The chemical problem at this site on an archaeal DUF2267 domain-containing protein was to cover a helical surface of mixed character. Valine and methionine side chains offered nonpolar contact, but they lay among serines, glutamines and charged groups, which are costly to bury without a partner.

Target sequence: MVSYTEKQVAMVSAVSEVLRLRKTMGAMTPEEMMRDLTKFLRYTDKEELKVLMVAAASKALSLITKTPGLRDKEVMGMIVQEMPDMISDVEANLR

Starting minibinder, 64 residues: MSKKEKKLFDKIIDILIDILMALLSILKKTKSEKERKIAVQEIAEVLKAIQKVYKEKKEAKKKS

Here is the predicted structure of the unmutated complex.
């Protein structure tokens, strides 16, 4: 069983990685970012955490794509605000 | 909710997000398992605080 704390930390870590990739490589395509995130996802064996990390990363990428001027902490803040709903949605879909 | 109240809630959230991002940087850099466990717990506490402030902001909006 994955604790709520583990879910939250995994999700914000994935978002932090998306933000690092944007800063480091400039204008990466979503495909390039997902490729690098796949390497990051290999550090956990827990499938639920991988799904949550992908969901959080995908949301961060969507925000960056729709509003390129968002600062890193604005993106992170929006994810943290939505995180309880994202966890609930992912868990409903895993059944 | 007044503009002054909204600014206060937003400022608190901004500070907490800065703290969260600093803790995530520490988590990435630490090599000690003990320090990693501490950082994970601190991140969890900051996330709890952020969620509480969002809840309080939402409740204040309903009462105004």

The binder's first helix lay against the target's Val12, Lys73 and Met76, and its second ran from the target's Thr5 and Val9 to Val80 and Pro84. All structures and outcomes here were computed, and none was confirmed by experiment. Each round made substitutions in the best binder so far, called the incumbent.

## Round 1

When Leu24→Asn and Gln51→Trp were introduced, the predicted verdict for binding was severe impairment. Leu24 had rested on the target's Val12, and Gln51 had hydrogen-bonded to the target's Val80 backbone while touching Pro84. The variant could not be placed reliably, so its contacts were unknown. A polar amide facing valine and a bulky indole replacing glutamine were both plausible liabilities.

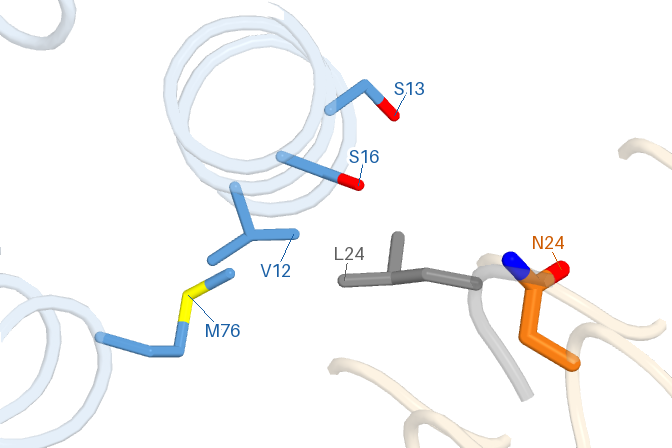
Leu24→Asn, laid onto the earlier design's pose near target Val12, Ser13, Ser16 and Met76, with the old side chain gray, the new one orange and target residues blue. Each close-up shows one of several predicted models, with close polar atoms joined by dashes; the text follows the consensus of the predictions, so the two can differ.

## Round 2

Judged against the incumbent, the Ile17→Gln, Lys28→Phe variant had a looser predicted hold. In the first helix, Ile17 had covered the target's Lys73, Met76 and Gly77, whereas glutamine reached only Lys73. Phe28 found the target's Phe40 but gave up a salt bridge to its Glu17. The binder's Tyr54 also lost its hydrogen bond to the target's Gly77 backbone, leaving several possible causes.

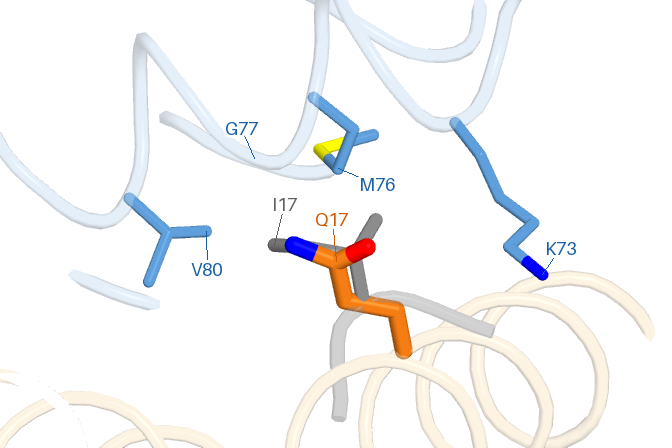
Ile17→Gln beside target Lys73, Met76, Gly77 and Val80.

## Round 3

By the model's reckoning, Leu24→Ile gave about as good a binder as the incumbent. Isoleucine kept the contact with the target's Val12, suggesting that either nonpolar isomer could serve. The binder's Lys28 gained a hydrogen bond to the target's Ser16 without evident benefit, and leucine stayed.

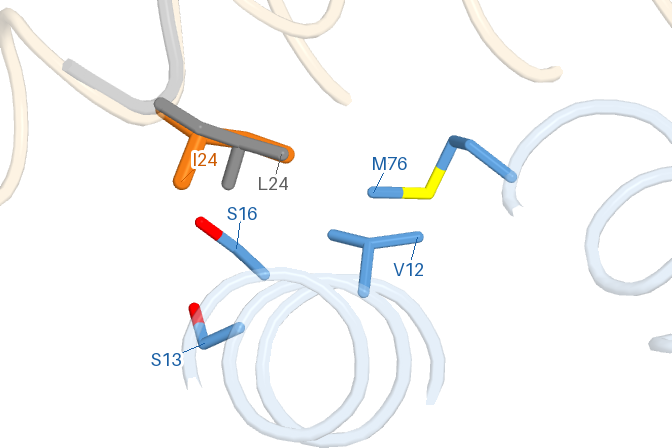
Leu24→Ile beside target Val12, Ser13, Ser16 and Met76.

## Round 4

With Val40→Phe and Gln51→Val in the second helix, the predicted verdict was impairment. Phe40 extended the old contact with the target's Val9 to Thr5 and Glu6. Val51, however, only grazed the target's Gln8, and its hydrocarbon side chain could not replace the hydrogen bond to Val80. That loss may have outweighed the added surface, though the substitutions were not separated.

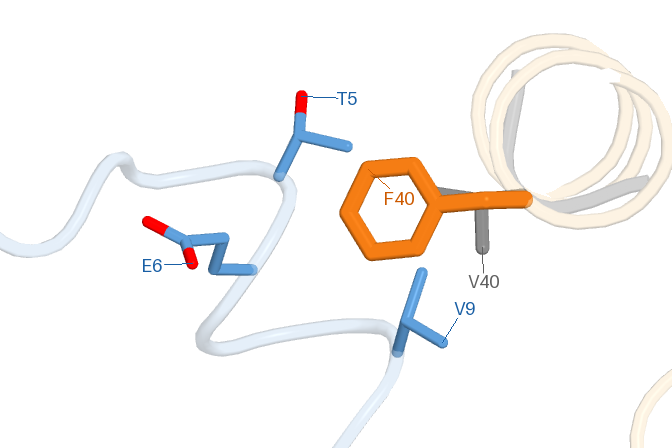
Val40→Phe beside target Thr5, Glu6 and Val9.

## Round 5

Against the incumbent, the modelled grip of the Asp14→Glu, Gln51→Glu variant was looser. Glu14 preserved the salt bridge to the target's Lys73, although the binder's Asp18 packed less against that lysine. Glu51 left the target's Val80 and Pro84 and merely brushed Tyr4 and Gln8. It was the likelier cause, since a carboxylate resembles an amide in shape but cannot donate a hydrogen bond to a backbone carbonyl.

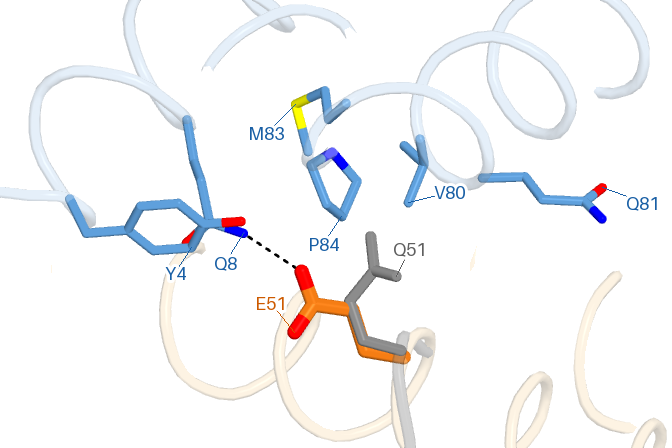
Gln51→Glu near target Tyr4, Gln8, Val80 and Pro84.

## Round 6

The model rated the Val40→Leu, Ala44→Tyr variant a weaker binder than the incumbent. Leu40 retained only a faint contact with the target's Val9, while Tyr44 reached that valine in addition to alanine's partner, Thr5. Farther away, the binder's Asp18 again lost packing against the target's Lys73. The larger side chains may have disturbed a close fit at this end of the second helix.

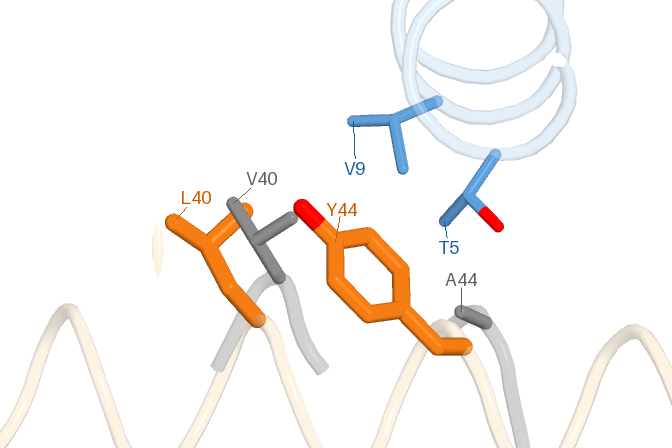
Ala44→Tyr and Val40→Leu beside target Thr5 and Val9.

## Round 7

When Leu24→Ser and Gln51→Glu were introduced, binding was predicted to suffer heavily. No dependable pose emerged to replace the old contacts with the target's Val12, Val80 and Pro84. Glu51 had accompanied a smaller decline in round 5, so removing the nonpolar cover from Val12 probably added to the damage.

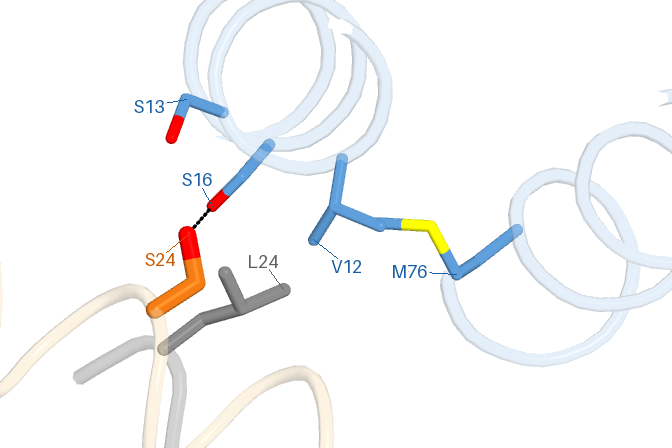
Leu24→Ser near target Val12, Ser13, Ser16 and Met76.

## Round 8

Judged against the incumbent, the Met21→Phe variant had a firmer predicted hold. The ring kept methionine's contacts with the target's Asp72, Lys73 and Met76 and also reached Leu19. A broad, rigid side chain appeared to fill this space better than a flexible one. Contact with the target's Gly77 shifted too, as the binder's Ile17 lost it and Tyr54 packed there. Phe21 was carried forward.

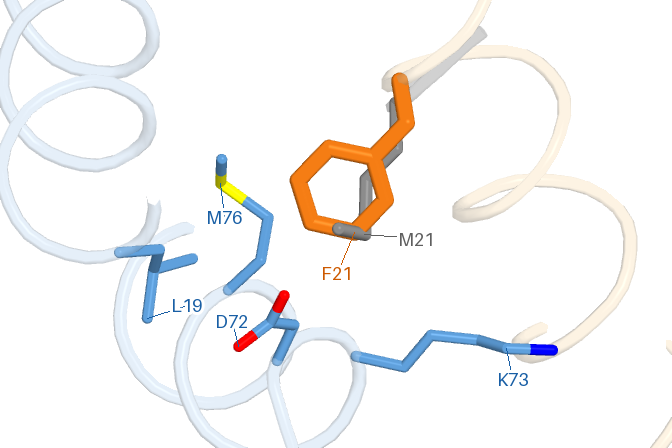
Met21→Phe beside target Leu19, Asp72, Lys73 and Met76.

## Round 9

By the model's reckoning, Gln51→Tyr bound about as well as the incumbent. Tyrosine kept the hydrogen bond to the target's Val80 backbone and the Pro84 contact, and added packing on Val80. Meanwhile the binder's Leu47 lost the target's Val12, and Tyr54 lost its packing on Gly77. Position 51 seemed to accept a ring that preserved the bond, but glutamine was retained.

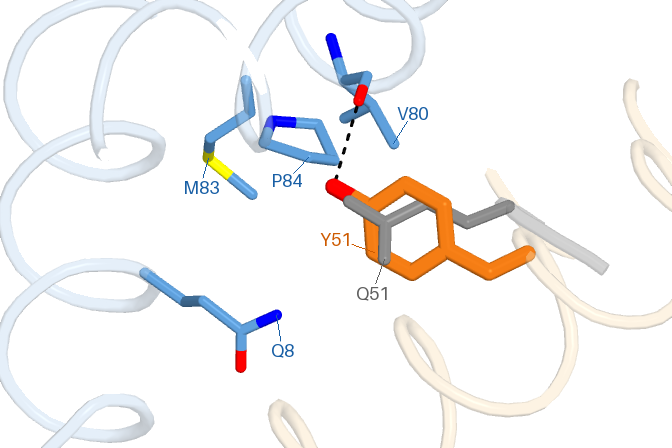
Gln51→Tyr beside target Gln8, Val80, Met83 and Pro84.

## Round 10

With Leu47→Val, the predicted verdict was essentially no change. This second-helix leucine had spanned the target's Gln8, Val12, Val80 and Met83, and the shorter valine kept only Gln8 and Met83. The binder's Leu20 picked up Val12 and its Gln51 packed against Val80, which may have compensated. The incumbent stood.

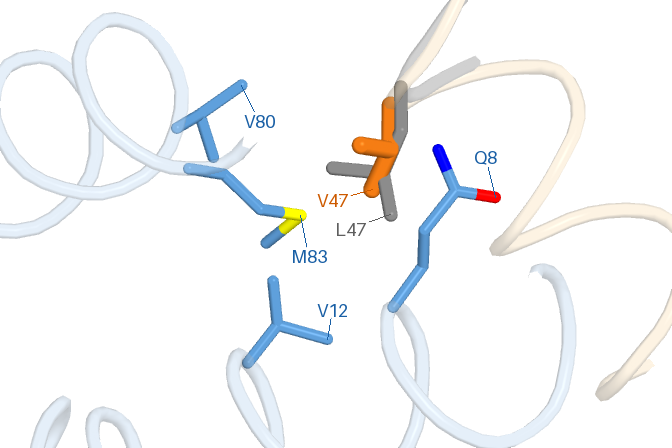
Leu47→Val beside target Gln8, Val12, Val80 and Met83.

## Round 11

Beside the incumbent, the Leu24→Ile, Lys28→Arg variant's modelled hold was neither firmer nor looser. Ile24 touched the target's Ser16 as well as Val12. Arg28 restored the salt bridge to the target's Glu17, which Lys28 lacked in this incumbent, but it too sat near the target's Arg20. Repulsion there may have limited the value of the bridge, and neither substitution was kept.

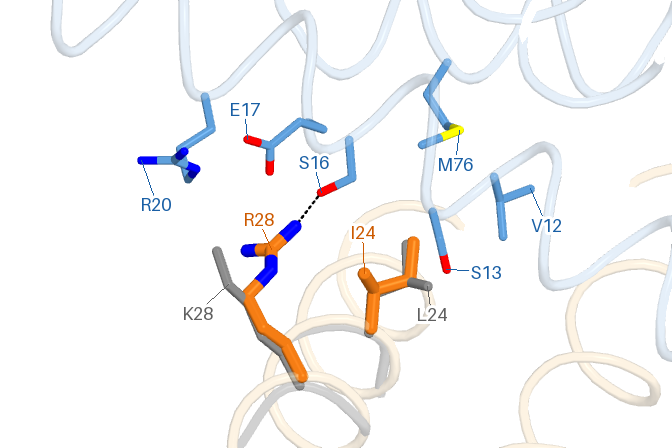
Leu24→Ile and Lys28→Arg near target Val12, Ser16, Glu17 and Arg20.

## Round 12

In the model's estimate, Tyr54→Trp made a weaker binder than the incumbent. Tyrosine, late in the second helix, had packed against the target's Gly77 and hydrogen-bonded to its backbone. Tryptophan lost both interactions, staying on the target's Gln81 and bonding to it instead. The new bond was apparently a poor substitute, perhaps because a helical backbone offers a less mobile partner than a surface side chain.

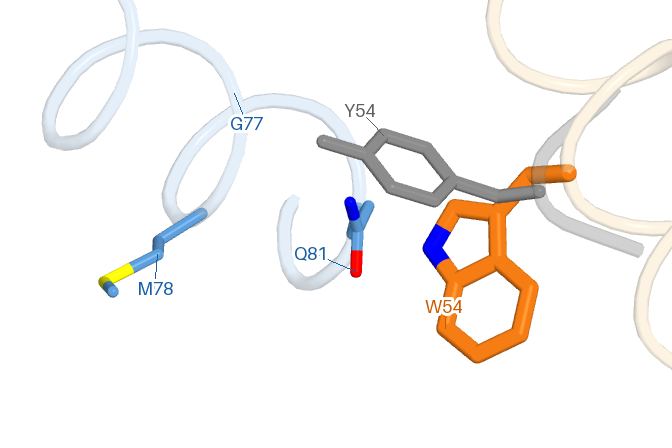
Tyr54→Trp beside target Gly77, Met78 and Gln81.

## Round 13

When Ile17→Leu and Tyr54→Gln were introduced, the predicted verdict was improvement. Leu17 held the target's Lys73 and Met76 and recovered Gly77. Gln54 no longer packed on that glycine but kept the backbone hydrogen bond and the Gln81 contact, so a ring seemed unnecessary there. The binder's Gln51 also settled against the target's Val80. Both substitutions entered the incumbent, their separate contributions unknown.

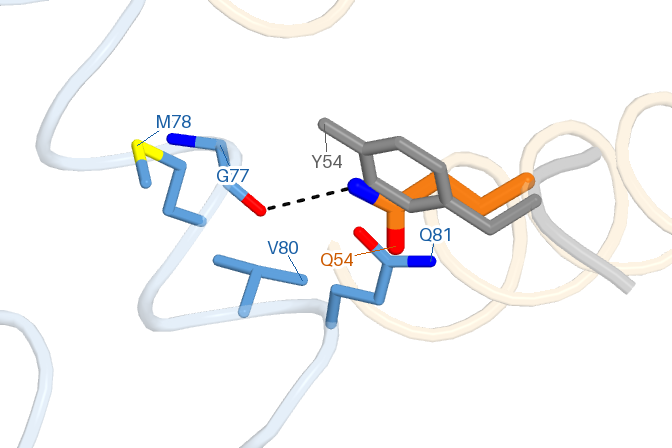
Tyr54→Gln beside target Gly77, Met78, Val80 and Gln81.

## Round 14

Judged against the new incumbent, the Asp18→Tyr, Leu27→Glu variant had a looser predicted grip. Asp18 had formed a salt bridge with the target's Lys73, and Leu27 had lightly touched the target's Val9 and Ser13. Neither replacement made lasting contact. Losing the charge pair was the simplest explanation, although glutamate at position 27 could have contributed.

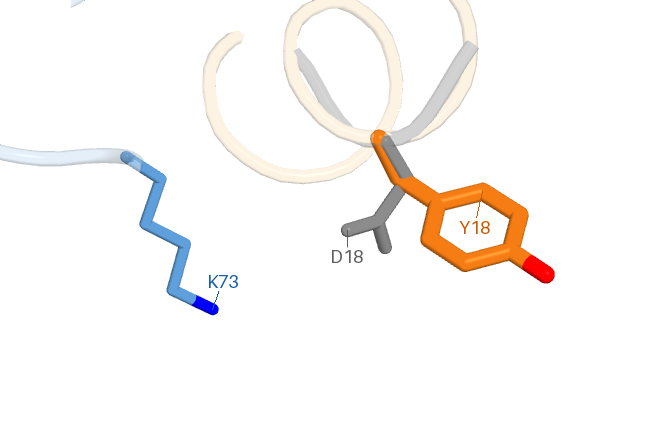
Asp18→Tyr near target Lys73.

## Round 15

By the model's reckoning, Gln51→Lys was a weaker binder than the incumbent. Lysine still lay against the target's Val80 but made no hydrogen bond to its backbone. This lone substitution gave the clearest sign that the bond mattered. Lysine can donate hydrogen bonds, so the position presumably required suitable geometry as well.

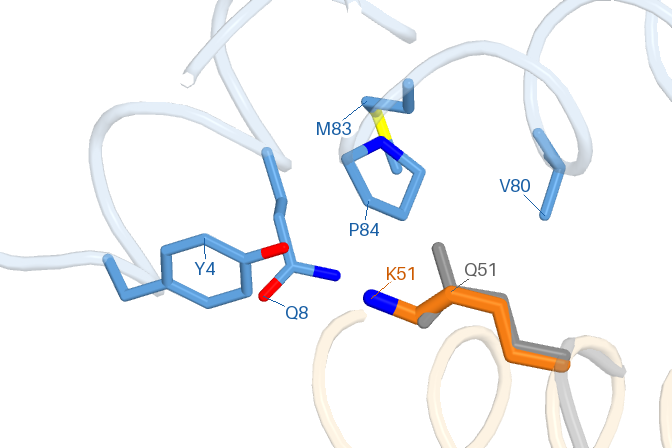
Gln51→Lys near target Gln8, Val80, Met83 and Pro84.

## Round 16

With Phe21→Asn and Gln51→Thr, the predicted verdict was severe impairment. Asparagine abandoned the target's Leu19 and Asp72 and only skimmed Lys73 and Met76. Threonine lost the backbone hydrogen bond and scarcely reached the target's Val80. Both side chains were probably too short, weakening the attachment of both binder helices at once.

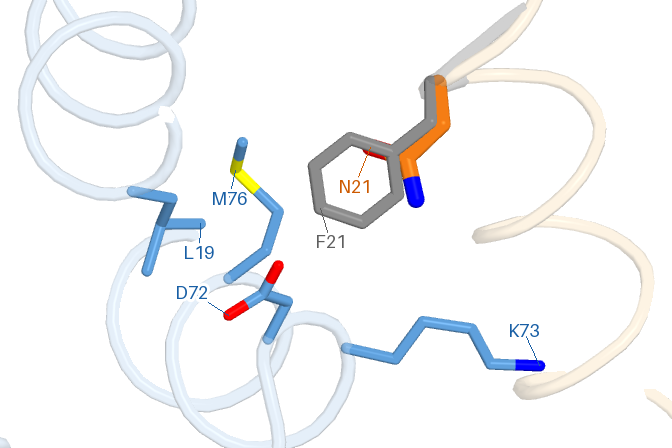
Phe21→Asn near target Leu19, Asp72, Lys73 and Met76.

## Round 17

Against the incumbent, the Leu47→Ile, Glu56→Ala variant's computed hold was firmer. Ile47 kept the target's Gln8, Val12 and Met83 but let go of Val80, and position 56 had no persistent target contact before or after. The contacts did not explain the gain. Alanine's preference for helices or a subtly better isoleucine fit might have helped, and both were carried forward.

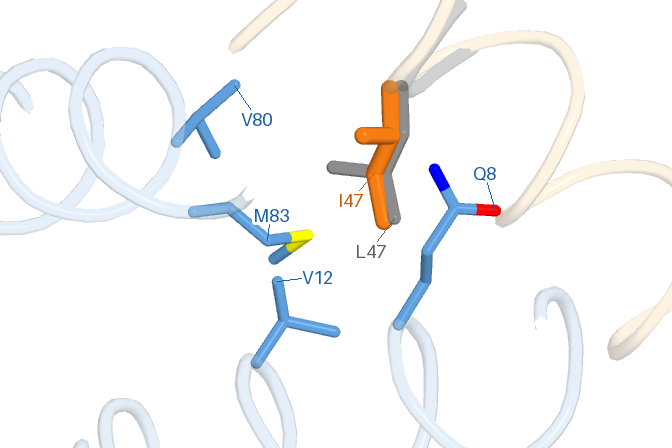
Leu47→Ile beside target Gln8, Val12, Val80 and Met83.

## Round 18

The model rated the Leu24→Val, Lys48→His variant about as good a binder as the incumbent. Valine traded leucine's packing on the target's Val12 for glancing contacts with Val12, Ser13 and Ser16. His48 lost lysine's marginal contact with the target's Gln8. A smaller nonpolar residue thus seemed tolerable at position 24, but neither substitution was adopted.

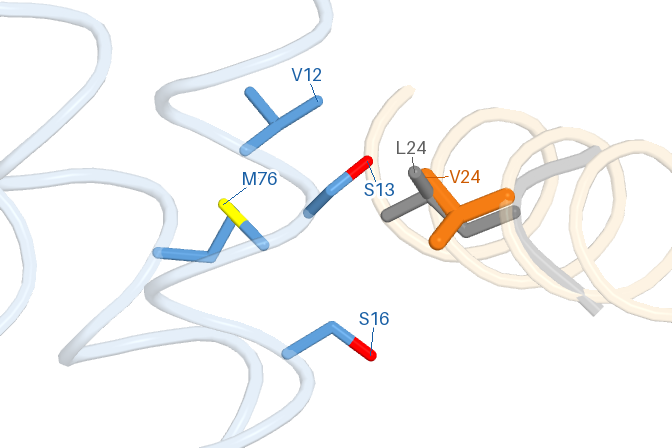
Leu24→Val beside target Val12, Ser13, Ser16 and Met76.

## Round 19

When Leu24→Ile was introduced into this incumbent, the predicted verdict was little or no change. Isoleucine kept the target's Val12 and added Ser16, as in round 11. Nonpolar character appeared to matter more here than exact shape, and leucine remained.

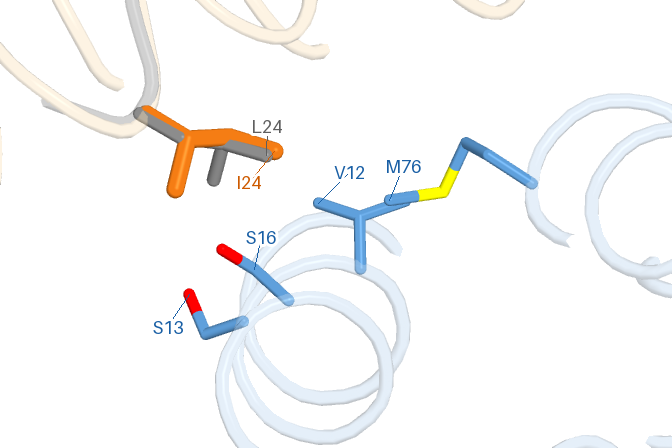
Leu24→Ile beside target Val12, Ser13, Ser16 and Met76.

## What the predictions favored

The best design was the incumbent from round 17, carrying Ile17→Leu, Met21→Phe, Leu47→Ile, Tyr54→Gln and Glu56→Ala. It had a confidently modelled interface and was predicted to bind far better than the starting design.

Final sequence: MSKKEKKLFDKIIDILLDILFALLSILKKTKSEKERKIAVQEIAEVIKAIQKVQKAKKEAKKKS

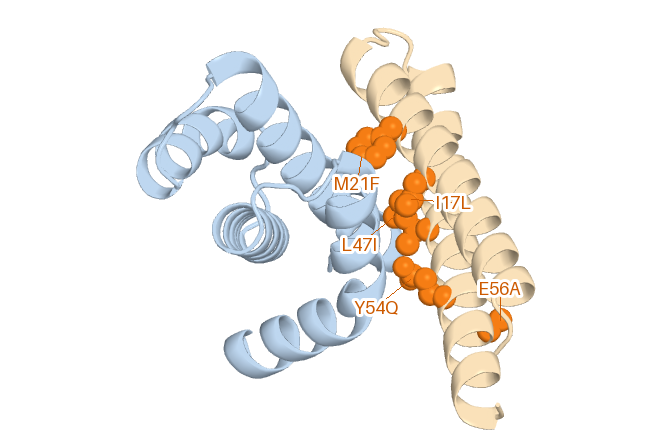
The final complex, with the target pale blue, the binder pale orange and side chains that differ from the start as orange spheres.

On the first helix, the predictions favored nonpolar cover around the target's Met76, supplied by the binder's Leu17, Leu20 and Phe21. The ring at position 21, reaching the target's Leu19, was the only gain traced to a single substitution. Acidic side chains at binder positions 14 and 18 paired with the target's Lys73. Position 24 accepted leucine, isoleucine or valine opposite the target's Val12, while lysine or arginine at 28 could bridge to the target's Glu17.

On the second helix, the predictions favored compact residues at binder positions 40 and 44 against the target's Val9 and Thr5, and an aliphatic residue at 47 against its Gln8 and Met83. The binder's Ile43 and Ile50, never varied, covered the target's Val9 and Val80. Positions 51 and 54 called for side chains able to hydrogen-bond to the target's backbone at Val80 and Gly77, which glutamine and tyrosine both did.

The changes to avoid, though many were seen only in pairs, were polar residues at binder positions 17, 21 and 24, added bulk at 40 and 44, removal of the acid at 18, and any replacement at 51 or 54 that gave up its backbone hydrogen bond.